# Tuning a minibinder against RocR

A lone histidine sits on a strand of the arginine utilization regulatory protein RocR from Piscirickettsia, in a site lined with leucines and tyrosines and edged by acidic residues and a glutamine-bearing loop. Our binder for this site has 87 residues. Nothing here has been made or tested, so every structure and binding effect is a prediction.

Target: MPHTNYKLLTANKLIAMSKYEYSLYISPLKYNIEDDINYIQQLSELLKSRLALTLLIPARKLPKKNQENEQTVLDDKILEYAYEKLTAAGRLLKISQQDLYLHTGECPYTLLEYALSYTRPDLVILPSSLSFEEEWHFYKTITDKDIPILKLTAP

Starting binder: MSAIEKARKALQKLIDKAEKNGGNAKKELEEFKKKAYEAIKELSKKDRKDLLKRVRKAVKKFKKSQGSIGKLGFRLDLTLRELERQQ

Each mutant is built on the best design so far and compared with it. Mutations always refer to the binder.

## L78I

L78, on the binder's fourth helix, rests against target L79, L102, H103 and T104. Would L78I strengthen the grip?

Prediction: Yes, it strengthens binding, and the mutation stays.

Isoleucine keeps only L79 and T104, while binder K63 settles against target Q98. The side chain remains hydrophobic, but these contacts do not readily explain the gain.

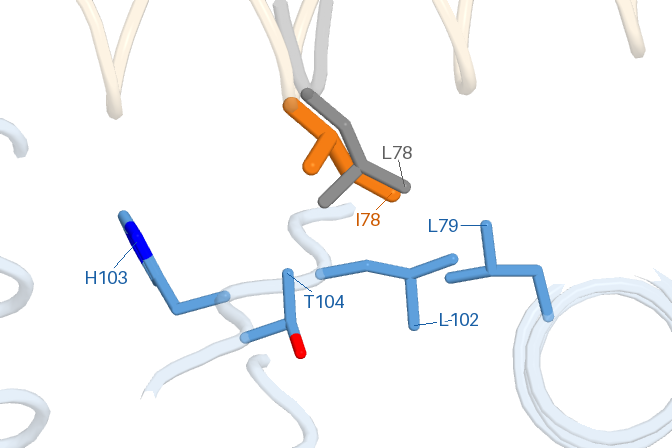
L78I beside target L79, L102, H103 and T104, with the old side chain gray, the new one orange and the target's residues blue. Dashes in these pictures mark polar contacts in a single prediction; the text follows the consensus of the predictions, so the two can differ.

## K60M + F74H + E84T

Binder K60 makes a backbone hydrogen bond to target Q98, F74 lies against Y83, T87, L100 and L102, and E84 grazes Y118. Does this trio disrupt association?

Prediction: Yes, association is disrupted.

H74 retains only Y83 and L102, M60 loses the hydrogen bond, and T84 makes no lasting contact. A smaller, polar ring may suit this greasy patch poorly, though any of the three could be responsible.

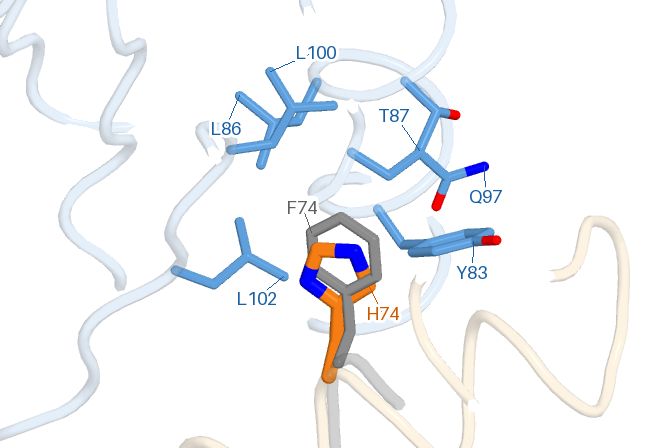
F74H among target Y83, T87, L100 and L102.

## N21D + R81Q

Binder N21, on the first helix, makes no stable contact, while R81, on the fourth, leans on target H103 and Y118. Would this mutant hurt the grip?

Prediction: No, it would improve it. Both mutations carry forward.

Q81 hydrogen-bonds to H103 and the backbone of L102, and touches Y114. Its amide, both donor and acceptor, seems well matched to the strand. D21 stays off the interface, though its share is not isolated.

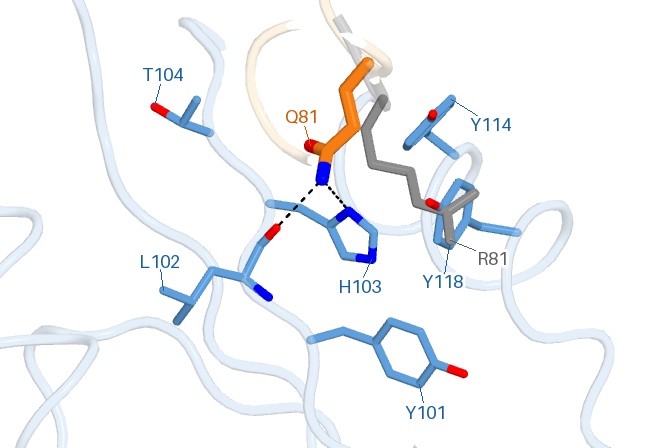
R81Q near target L102, H103, Y114 and Y118.

## R56L + L80W

Binder R56, on the third helix, and L80, on the fourth, only brush target Y118. Does this pair weaken or strengthen the grip?

Prediction: It weakens it greatly.

The mutant has no reliable placement on the target. Tryptophan may be too bulky, or the arginine may matter more than its contacts suggest.

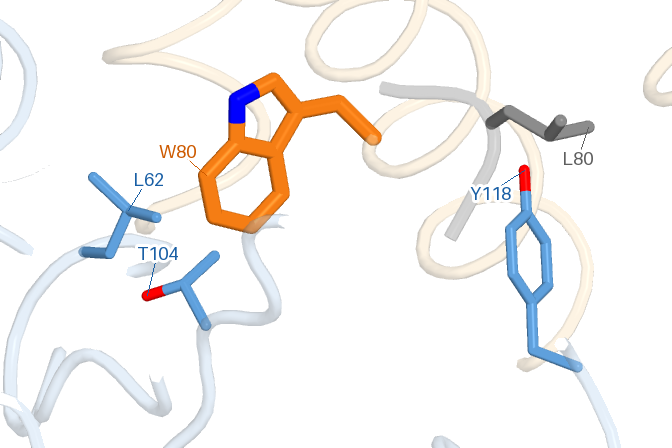
L80W laid onto the earlier design's pose, with target T104 and Y118.

## F74Y + Q81R

Binder F74 nestles among target Y83, L100 and L102, and Q81 bonds to L102 and H103. Suppose we introduce F74Y + Q81R: what happens to binding?

Prediction: Binding decreases sharply.

No trustworthy binding mode emerges. Earlier designs tolerated R81, so suspicion falls on pushing a hydroxyl into a hydrophobic patch, on top of giving up the glutamine.

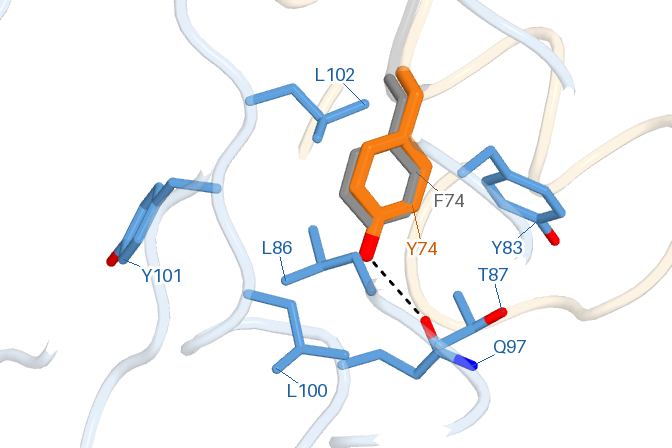
F74Y beside target Y83, L100 and L102.

## K71P + D77S

Binder K71 forms a salt bridge with target E80 and lies along Y83, while D77 hydrogen-bonds to Y118. Would you expect this pair to loosen the hold?

Prediction: Yes, it loosens considerably.

The docking becomes uncertain. Proline cannot form the salt bridge and may distort the fourth helix, and serine may fall short of Y118.

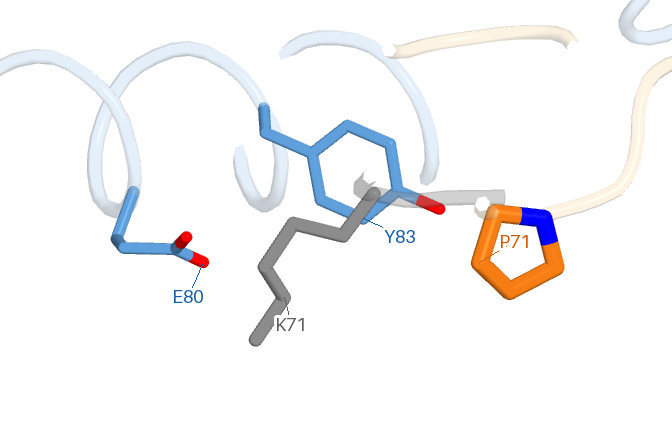
K71P next to target E80 and Y83.

## I78R

Binder I78 touches target L79 and T104. Would arginine here strengthen the grip?

Prediction: No, it weakens the grip badly.

R78 still touches L79, and adds a salt bridge to target D75 and a hydrogen bond to T104. Those gains probably cannot repay the cost of putting a long, charged side chain among leucines.

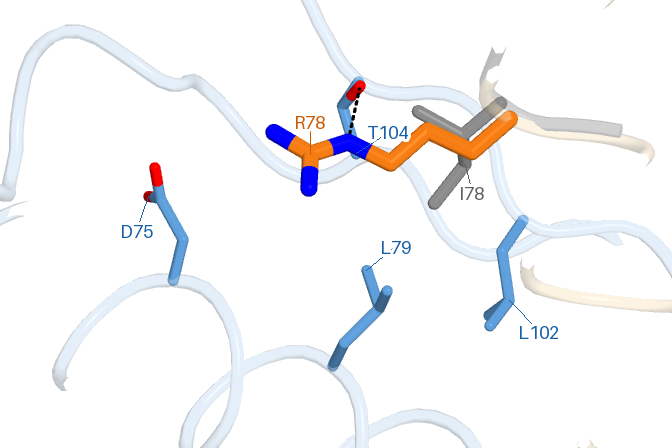
I78R with target D75, L79, L102 and T104.

## Q81E

Binder Q81 hydrogen-bonds to target H103 and the L102 backbone. Does swapping its amide for an acid disrupt association?

Prediction: Yes, severely.

E81 keeps the H103 bond but loses L102. The binder shifts, pulling I78 off target L79 and T104. A likely cause is that charged glutamate cannot donate a hydrogen bond to a backbone carbonyl.

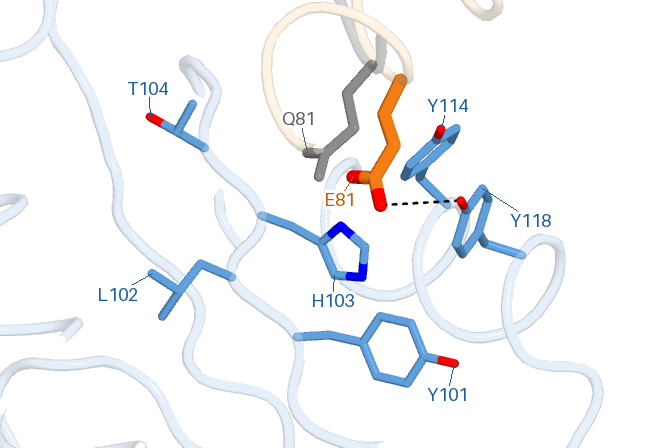
Q81E near target L102, H103, Y114 and Y118.

## K63N + S65Q

Binder K63, late in the third helix, touches target Q98 and hydrogen-bonds to Q97 and the L100 backbone. S65, in the following loop, makes a backbone bond to Q97. Would this mutant hurt the grip?

Prediction: Yes, it would weaken binding substantially.

Q65 preserves its bond, but N63 only skims the glutamines, and binder K60 lets go of Q98. Asparagine probably lacks lysine's reach, although it is not tested alone.

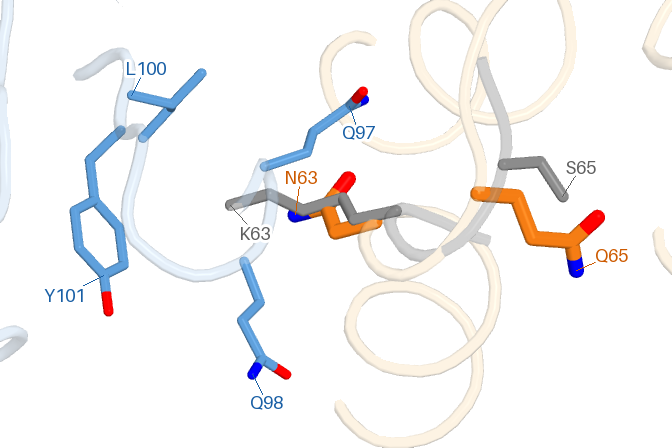
K63N + S65Q beside target Q97, Q98 and L100.

## L80Y + E84L

Binder L80 grazes target Y118, and E84 hydrogen-bonds to Y114. Does this pair weaken or strengthen the grip?

Prediction: It strengthens it, and both mutations are kept.

Y80 and L84 both press against Y118, as does binder D77. Covering that ring plausibly outweighs the lost Y114 bond, but the credit cannot be divided.

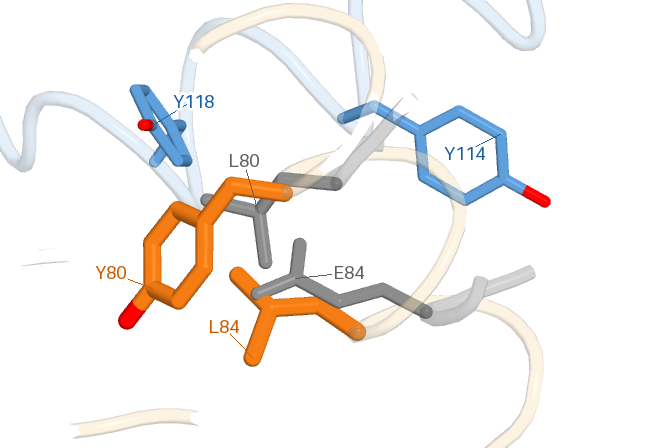
L80Y + E84L with target Y114 and Y118.

## D77E + Q81L

Binder D77 touches and hydrogen-bonds to target Y118, while Q81 bonds to L102 and H103. What happens to binding if both change?

Prediction: Binding falls steeply.

The complex has no dependable arrangement. D77E merely lengthens an acid, whereas leucine cannot make glutamine's hydrogen bonds, so Q81L is the likelier cause.

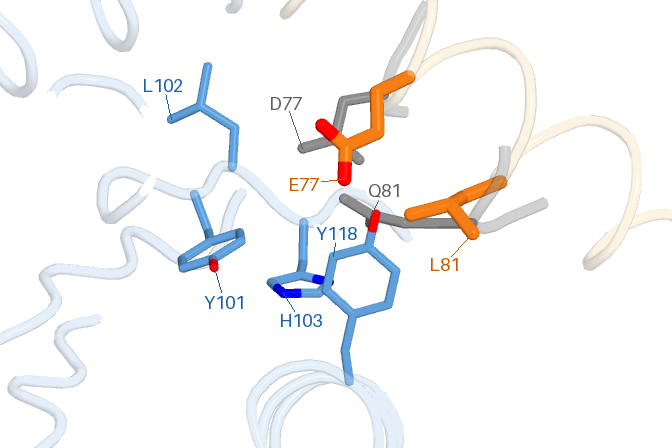
D77E + Q81L laid onto the earlier design's pose, with target L102, H103 and Y118.

## A3K + K64D + D77E

Binder A3, on the first helix, has no lasting contact. K64 just reaches target Q98, and D77 bonds to Y118. Would you expect these mutations to loosen the hold?

Prediction: No, they tighten it. All three carry forward.

E77 keeps the Y118 bond and extends to Y101, D64 hydrogen-bonds to Q98, and K3 stays clear. Either acid may help, and tolerance of E77 here adds to the case against Q81L.

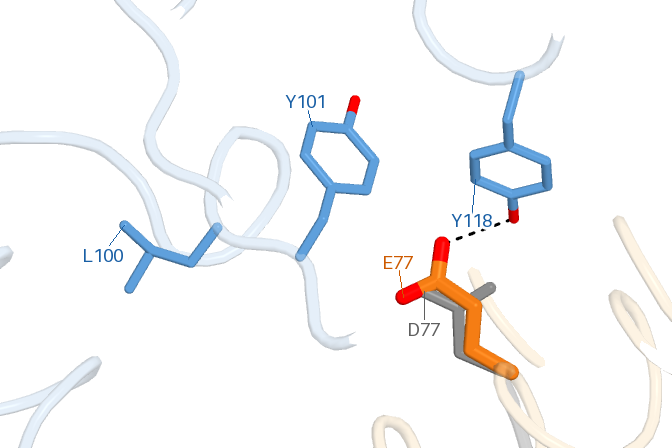
D77E near target Y101 and Y118.

## I78L

Binder I78 now touches only target L79. Would restoring leucine strengthen the grip?

Prediction: No, binding stays roughly where it was, so isoleucine remains.

L78 regains L102 and H103 to no clear benefit. Isoleucine's earlier advantage apparently depends on the rest of the design.

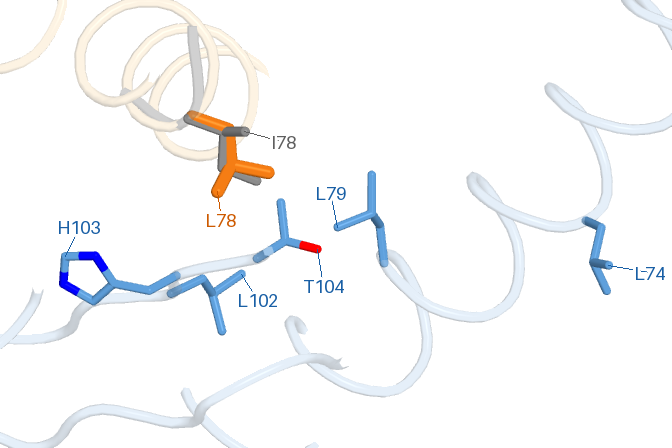
I78L among target L79, L102, H103 and T104.

## R75W + I78D + Y80L

Binder R75 forms a salt bridge with target D76 and, like I78, rests on L79. Y80 lies against Y118. Does this trio disrupt association?

Prediction: Yes, heavily.

No credible docked structure results. The mutant removes a charge pair, puts an acid among leucines and shrinks the cover over Y118, and any of these could hurt.

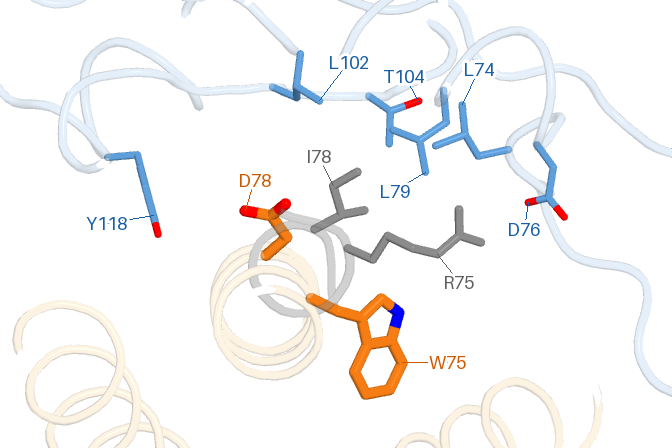
R75W + I78D laid onto the earlier design's pose, with target D76, L79 and L102.

## K60L + K63Y

Binder K60 makes a backbone bond to target Q98, and K63 bonds to Q97 and L100. Would replacing both lysines hurt the grip?

Prediction: Yes, it would weaken binding markedly.

Y63 lies against Q97 and Q98 without hydrogen-bonding, L60 hardly reaches Q98, and binder D64 and S65 lose their bonds too. This loop seems to need polar partners more than bulk.

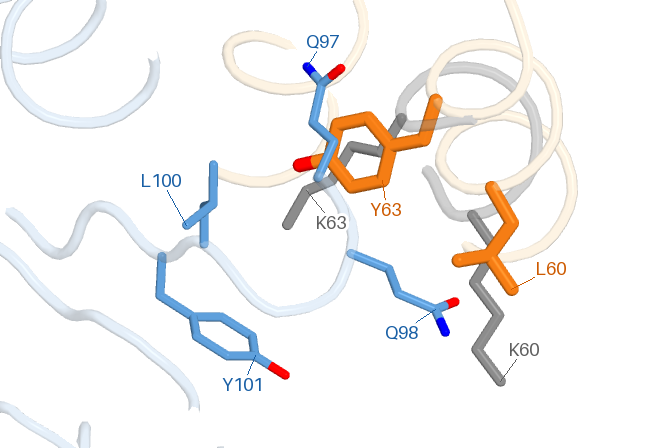
K60L + K63Y beside target Q97, Q98 and L100.

## Q66P + Q81M

Binder Q66, in the loop, brushes target Q97, and Q81 bonds to L102 and H103. Does this pair weaken or strengthen the grip?

Prediction: It weakens it by a wide margin.

M81 touches H103, Y114 and Y118 but forms no hydrogen bonds, P66 makes no stable contact, and binder K26 loses its salt bridge to target D76. Losing the amide at 81 probably matters, though proline may also strain the loop.

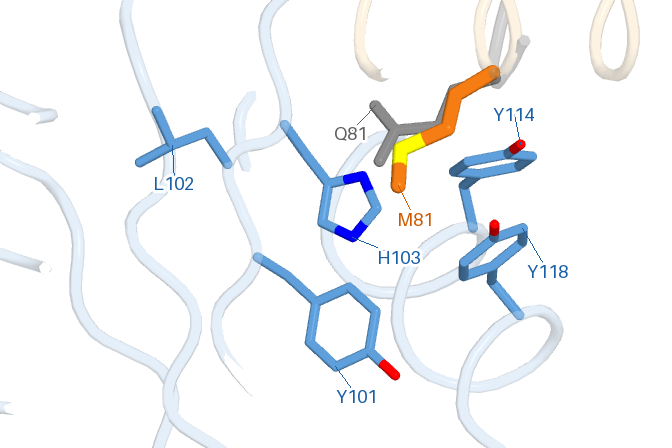
Q81M near target H103, Y114 and Y118.

## Q66Y + E82H

Binder Q66 grazes target Q97, and E82, on the fourth helix, grazes T104. What happens to binding with Q66Y + E82H?

Prediction: Binding decreases dramatically.

The binder's position can no longer be trusted. Such faint contacts do not explain the loss.

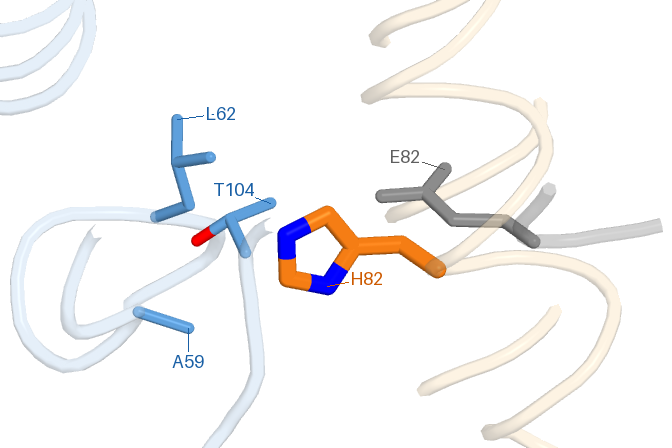
E82H with target A59, L62 and T104.

## What RocR wants from a binder

The best design overall carries A3K + N21D + K64D + D77E + L78I + Y80's tyrosine in place of leucine (L80Y) + R81Q + E84L. It is predicted to bind far better than the start, through a confidently modelled interface.

Final binder: MSKIEKARKALQKLIDKAEKDGGNAKKELEEFKKKAYEAIKELSKKDRKDLLKRVRKAVKKFKDSQGSIGKLGFRLEITYQELLRQQ

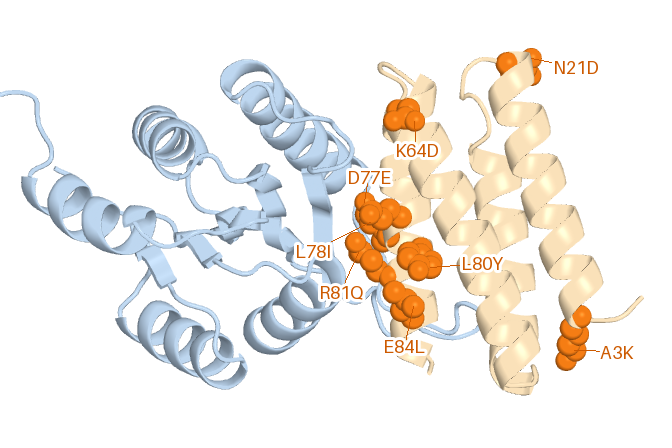
The final complex, with the target pale blue, the binder pale orange and side chains that differ from the start as orange spheres.

The predictions favor a fourth helix with a hydrophobic center: phenylalanine at 74 against target Y83, L100 and L102, and isoleucine or leucine at 78 against L79. Beside these, glutamine at 81 hydrogen-bonds to target H103 and the L102 backbone, while binder E77, Y80 and L84 surround target Y118.

The edges of the modelled interface are polar. Binder K26 and R75 pair with target D76, K71 pairs with E80, and R85 bonds to the T104 backbone. Binder K60, K63, D64 and S65 hold the target's Q97 and Q98 loop.

The clearest things to avoid are arginine at 78 and glutamate at 81, each predicted to do great harm alone. Polar rings at 74, hydrophobic residues at 81, replacements for K63 and prolines at 66 or 71 also fare poorly, though only in combination with other mutations.